A binder for this site on a DUF3224 domain-containing protein from Vibrio has a mixed surface to satisfy: a strand edge with free backbone hydrogen-bonding groups, aromatic side chains, and a loop bearing charges. The starting 94-residue minibinder pairs its fourth strand with that edge and sets two helices against the surface nearby.

Target sequence: MKSFSGEFTITAWDESTYVEREGGFKQSLATVTQNYRGGIEGAGEIQYLMCHQAADHAVFVGYEIITATIDGKAGCMVVQHNGKFEKGVASSQMVVVRDSGTGELQGVEGSGHFHAEESGRALYQFTLKFT

Starting binder: ERERVERLAEEARERLERSARKSRGSESVEVRILSIREEEPGVWVIEYELKEGDDRDYITVYLSENSVRAEFSGGELSAKQFAAAQPMLNILSQ

This is the structural model for those sequences.
Amino acid sequence: MKSFSGEFTITAWDESTYVEREGGFKQSLATVTQNYRGGIEGAGEIQYLMCHQAADHAVFVGYEIITATIDGKAGCMVVQHNGKFEKGVASSQMVVVRDSGTGELQGVEGSGHFHAEESGRALYQFTLKFT
Amino acid sequence: ERERVERLAEEARERLERSARKSRGSESVEVRILSIREEEPGVWVIEYELKEGDDRDYITVYLSENSVRAEFSGGELSAKQFAAAQPMLNILSQ
């Protein structure tokens, strides 16, 4: 397995609330696009299912399609997110969806995480195995 | 409704400016509201400018009853504000 790290930048965030309760508790669907640089060069499109407990607390799950070049291999892969947002810090544990790889990424497996602080950059690290 | 949107937009501006200054380690970053307009009844567009010296970035926010959408220019100033964008969007979605 090999490690790939770098940063991403969000280019659009479109969020719609479908459940709203008193006290700021709500559930929403976010469609997010972002650009990857570093060990992964490309773009991602994400659907997050968000559950906000308060204005500064949420948990989320979702799927991201990453279209990129990784280790000189071009293609797509899907990752599954399990993450949280707490007091200005966002983080997610990510798993590559089995059999989601296309092109030169066919057979890719692995996991990753990202960490984004309010005053910092959004940093990712993936550990990937190619076949 | 306009007065409410204007107050929320200013609250979000302050939060974004504070976060940007902390991220840059600099009091010279300024965030200002370029425009607030009601494009259709209940649909608002707010444009923000982030500025430090000659560097400028933009965030455009679209608000409606149940949704918020933000588009980021992706420059150095806006790209470093990822984690701060969520609290700003939460303020604006109230």

All structures here are computer models, and the effects on binding are predicted from them, not measured. Each mutant is compared with the parent, the best design up to that point.

## Mutant 1: Ala83→Val

Ala83, in the binder's second helix, rests against target Ala116, Glu117 and Glu118. The predicted effect of Ala83→Val on binding, judged against the parent, is a reduction. Valine keeps those neighbors and reaches target Gly88, but its branched side chain may fit this helical position poorly.

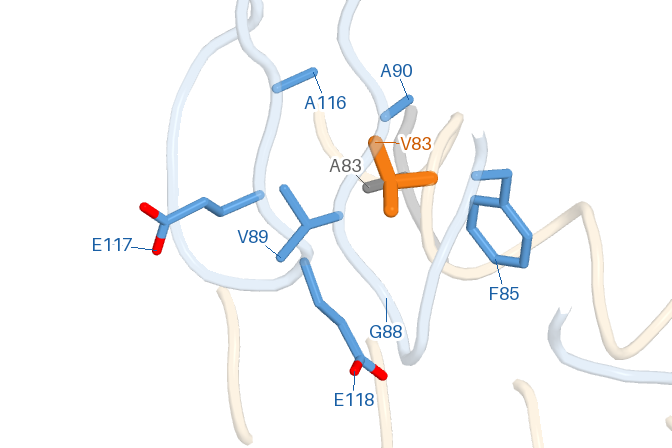
Ala83→Val near target Gly88 and Glu118, with the old side chain gray, the new one orange and target residues blue. Dashes in these pictures mark polar contacts in a single prediction; only those that persist from model to model count as bonds in the text.

## Mutant 2: Phe72→Gly

Phe72, on the pairing strand, lies against target Ile10 and Thr11 and shares a backbone hydrogen bond with Thr11. Checked in silico, Phe72→Gly looks like a downgrade. Glycine only grazes Thr11 and the bond disappears, suggesting that the side chain both covers the surface and steadies the strand.

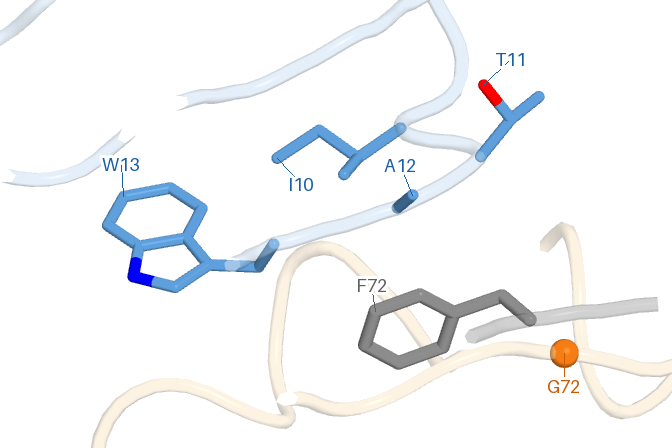
Phe72→Gly beside target Ile10 and Thr11.

## Mutant 3: Lys22→Tyr

Lys22, in the binder's first helix, leans on target Ser119. For Lys22→Tyr, the computed binding verdict is unfavorable. Tyrosine scarcely meets target Glu118 and Ser119; a flexible, positive side chain probably suits this acidic loop better than a rigid ring.

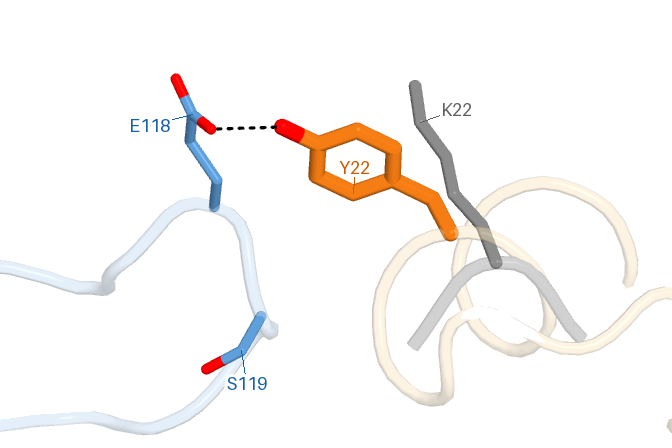
Lys22→Tyr beside target Glu118 and Ser119.

## Mutant 4: Phe82→Leu

Phe82, in the second helix, nestles among target Ile10, Trp13 and Ala90. Computationally, the binder carrying Phe82→Leu binds comparably to the parent, which stays. Leucine retains only the Ile10 contact, so a smaller hydrophobic group apparently suffices in this background.

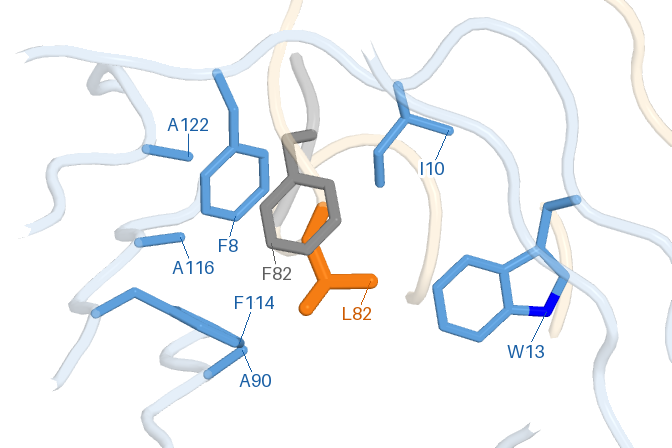
Phe82→Leu among target Ile10, Trp13 and Ala90.

## Mutant 5: Lys80→Gly

Lys80, in the loop before the second helix, lies against target Arg121. Lys80→Gly is predicted to benefit binding and is carried forward. Glycine brushes target Glu118, Gly120 and Arg121, while binder Arg69 gains a salt bridge to target Asp14. Removing a positive charge beside arginine may relieve repulsion, and glycine may let the loop settle.

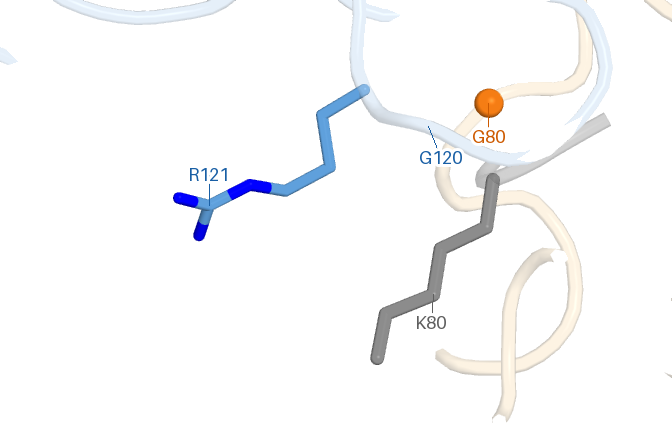
Lys80→Gly near target Gly120 and Arg121.

## Mutant 6: Glu71→Arg

Glu71, on the pairing strand, makes only glancing contact with target Thr11 and Ala12. Given Glu71→Arg, the mutant is expected to roughly equal the parent in binding, and is not kept. Arginine meets Ala12 and forms a salt bridge with target Asp14, which perhaps only repays the cost of ordering a long side chain.

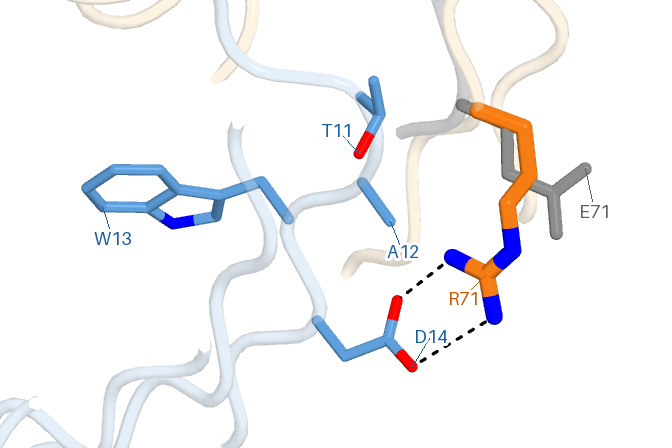
Glu71→Arg near target Ala12 and Asp14.

## Mutant 7: Gln86→Phe

Gln86, in the second helix, touches target Trp13 and Phe85. The modelled effect of Gln86→Phe on binding is a large reduction. The ring adds target His52, but the binder's first helix loses contacts with target Glu118 and Ser119. The extra bulk may shift the whole binder.

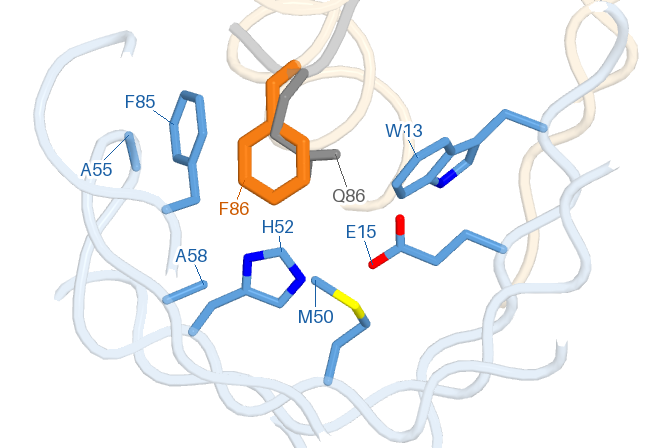
Gln86→Phe among target Trp13, His52 and Phe85.

## Mutant 8: Ala70→Tyr

Ala70, mid-strand in the binder, pairs its backbone with that of target Trp13. In silico, Ala70→Tyr looks like a severe downgrade. Tyrosine keeps the hydrogen bond and presses against Trp13, while binder Pro87 loses touch with target Phe85. There is probably too little room for a ring.

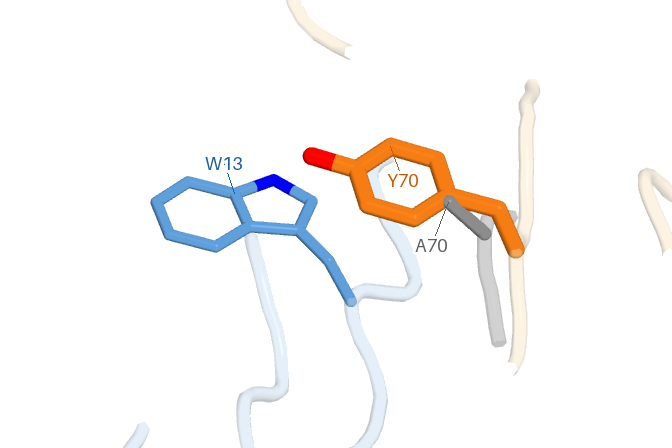
Ala70→Tyr beside target Trp13.

## Mutant 9: Leu89→Ala

Leu89, in the second helix, rests on target Trp13. For Leu89→Ala, the predicted binding verdict is neutral, and leucine stays. Alanine hardly reaches target Trp13 and Glu15, which suggests that leucine's contact contributes little in this parent.

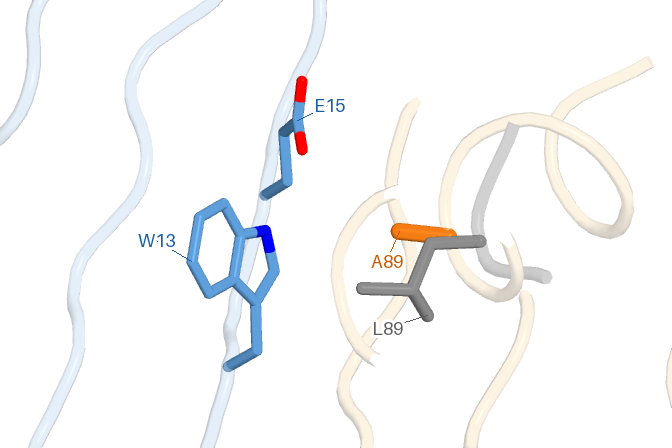
Leu89→Ala near target Trp13 and Glu15.

## Mutant 10: Ser67→Ala

Ser67, at the start of the pairing strand, sits against target Ser16. Computationally, the binder carrying Ser67→Ala binds far less well than the parent. Alanine still meets Ser16, though binder Pro87 parts from target Phe85. The local contacts do not explain so large a drop.

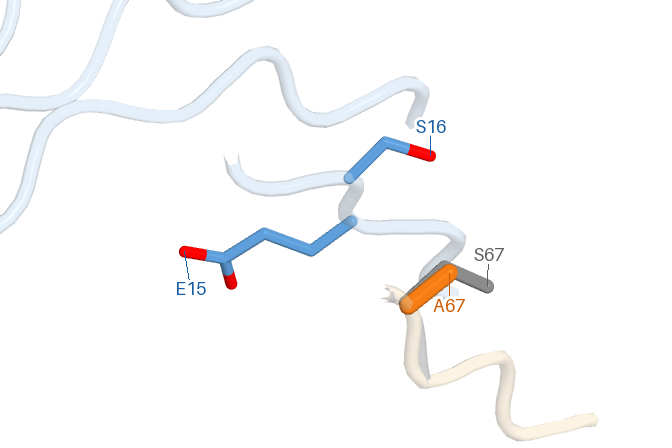
Ser67→Ala beside target Glu15 and Ser16.

## Mutant 11: Pro87→Arg

Pro87, within the second helix, contacts target Phe85. Applied to this binder, Pro87→Arg is predicted to help binding, and the mutant becomes the parent. Arginine lies along target Glu118 and forms a salt bridge with it. Both the charge pairing and the removal of proline from a helix may contribute.

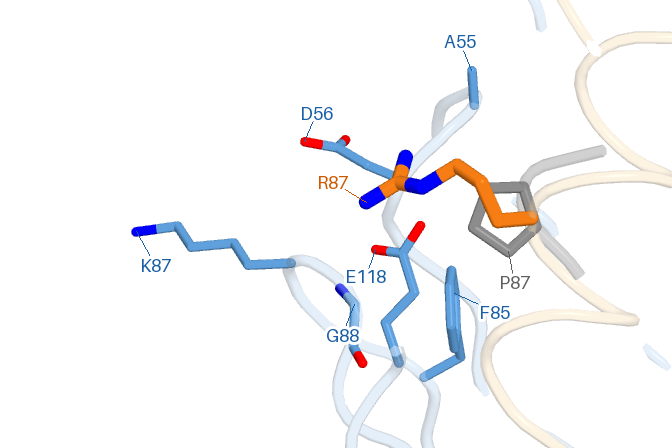
Pro87→Arg near target Phe85 and Glu118.

## Mutant 12: Gly74→Glu

Gly74, in the loop after the pairing strand, has no lasting contact with the target. With Gly74→Glu, the mutant is expected to surpass the parent in binding, and replaces it. Glutamate reaches target Thr11 and hydrogen-bonds to target Asn35, probably helping by extending the interface.

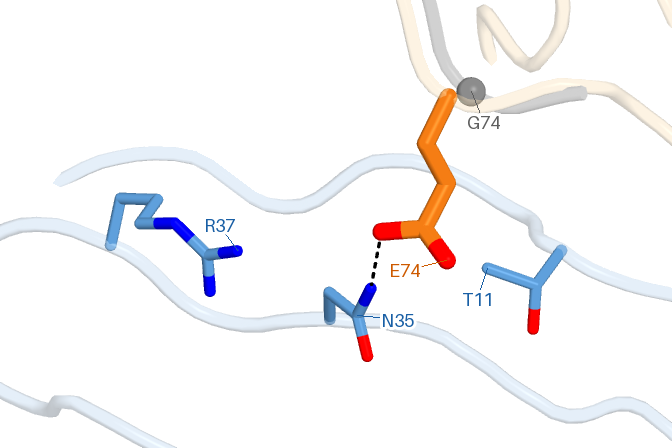
Gly74→Glu near target Thr11, Asn35 and Arg37.

## Mutant 13: Ser67→Arg and Leu89→Ile

Binder Ser67 touches target Ser16, and binder Leu89 touches target Trp13. The predicted effect of Ser67→Arg with Leu89→Ile is improved binding, and both edits are kept. Binder Arg67 and Arg69 now form salt bridges with target Asp14, while Ile89 spans target Trp13 and Glu15. Charge pairing, closer packing or both could be responsible, since neither edit is tested alone.

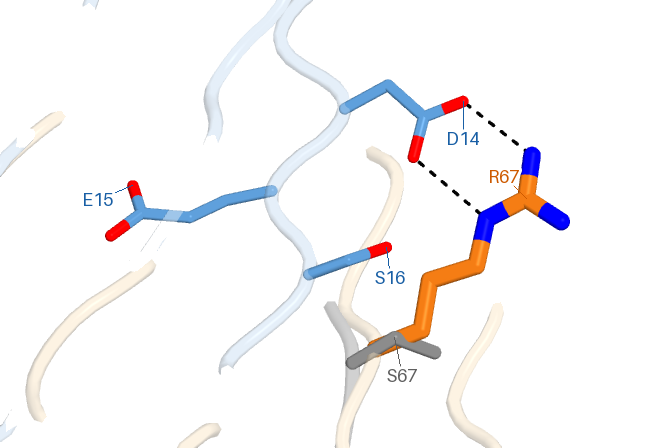
Ser67→Arg beside target Asp14, Glu15 and Ser16.

## Mutant 14: Phe82→Tyr and Arg87→Ala

Binder Phe82 now sits among target Phe8, Ile10, Trp13, Tyr48, Ala90 and Phe114, while binder Arg87 touches target Phe85 and pairs with target Glu118. Checked in silico, Phe82→Tyr with Arg87→Ala looks like a wash, and neither is kept. Tyrosine adds a hydrogen bond to Tyr48 and contact with target Ala116; alanine gives up the salt bridge. A gain may be offsetting a loss, but the effects cannot be separated.

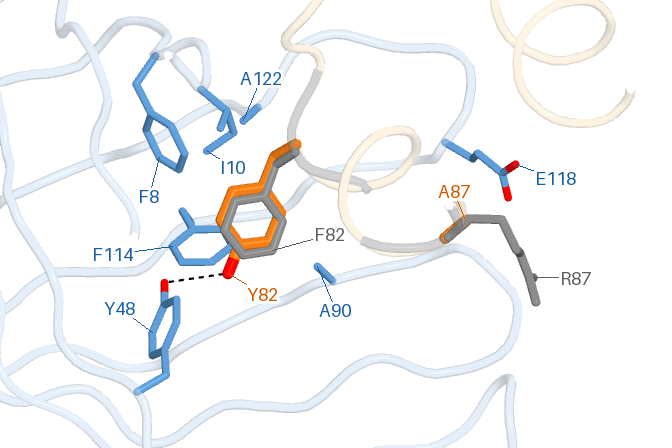
Phe82→Tyr and Arg87→Ala with target Phe8, Tyr48, Phe114 and Glu118.

## Mutant 15: Phe72→Glu

In this parent, Phe72 covers target Ile10, Thr11 and Ala12. For Phe72→Glu, the computed binding verdict is strongly unfavorable. The backbone bond to Thr11 survives but the packing goes, and binder Glu74 and Gly80 lose their hydrogen bonds to target Asn35 and Ile10. Taken with the glycine result, this suggests that the ring anchors this end of the strand.

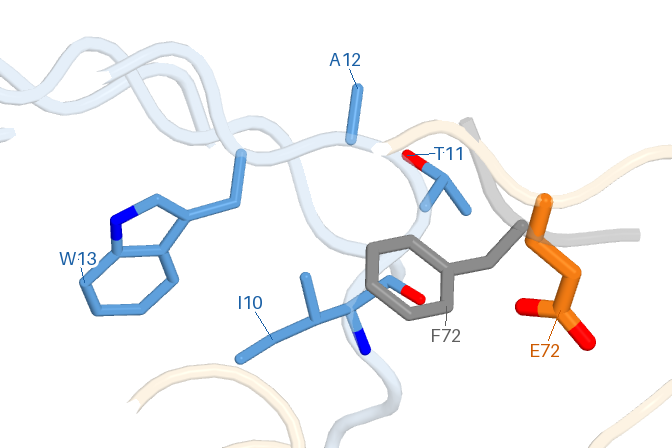
Phe72→Glu beside target Ile10, Thr11 and Ala12.

## Mutant 16: Ile89→Thr

Binder Ile89 lies against target Trp13 and Glu15. Computationally, the binder carrying Ile89→Thr binds less well than the parent. Threonine keeps only Trp13, and binder Phe72, Glu74 and Ala83 each lose some packing. Since alanine is tolerated here in an earlier parent, polarity or weak helix preference may matter more than size.

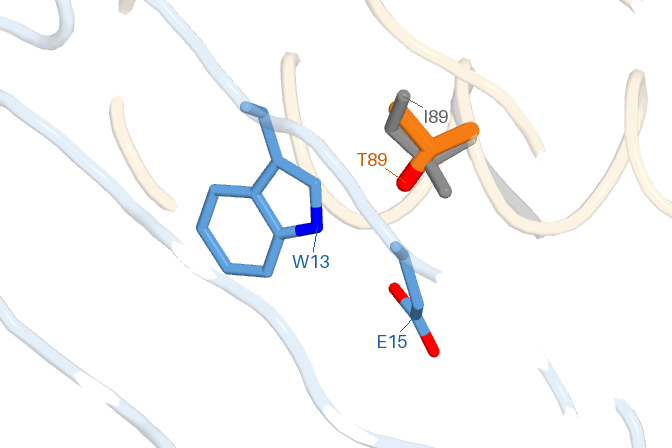
Ile89→Thr near target Trp13 and Glu15.

## Mutant 17: Ala83→Leu and Asn90→Ser

In the second helix, Ala83 meets target Ala116 through Glu118, and Asn90 hydrogen-bonds to the backbone of target Ala55. Given Ala83→Leu and Asn90→Ser, the mutant is expected to fall short of the parent in binding. Leucine trades Ala116 for target Phe85 and Gly88, and serine loses the hydrogen bond. Crowding at position 83 would agree with the valine result, though either edit could be at fault.

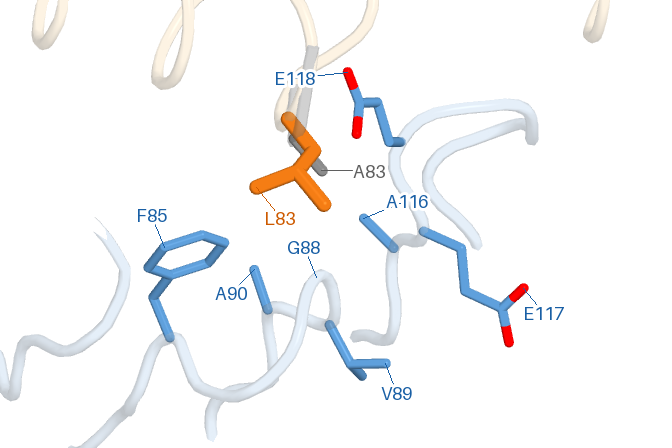
Ala83→Leu among target Phe85, Gly88 and Glu118.

## What this target wants

The best design is mutant 13, which carries Ser67→Arg, Gly74→Glu, Lys80→Gly, Pro87→Arg and Leu89→Ile and is predicted to bind far better than the start.

Final binder: ERERVERLAEEARERLERSARKSRGSESVEVRILSIREEEPGVWVIEYELKEGDDRDYITVYLSENRVRAEFSEGELSAGQFAAAQRMINILSQ

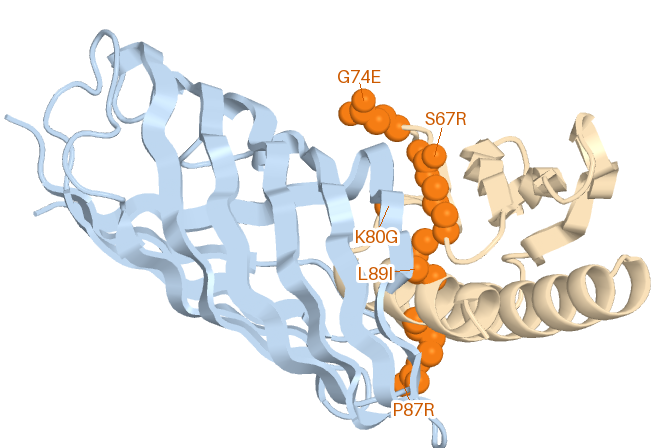
The final complex, with the target pale blue, the binder pale orange and side chains that differ from the start as orange spheres.

The predictions favor a binder whose residues 66, 68, 70 and 72 pair backbones with the target strand from Thr17 to Thr11, with phenylalanine at 72 covering target Ile10. The second helix should gather around target Trp13, offering a hydrophobic group at 82, glutamine at 86 and a nonpolar side chain at 89.

Around this core, the models favor arginine at 87 for target Glu118, glutamate at 74 for target Asn35, lysine at 22 for target Ser119 and glycine at 80. Arginines at 67 and 69 complement target Asp14, although the benefit of Arg67 is seen only together with Ile89.

The predictions argue against rings at binder positions 22, 70 and 86, enlarging Ala83, removing the ring at 72, alanine at 67, threonine at 89, and lysine at 80 beside target Arg121. An added contact is no guarantee of better predicted binding, especially when it displaces others.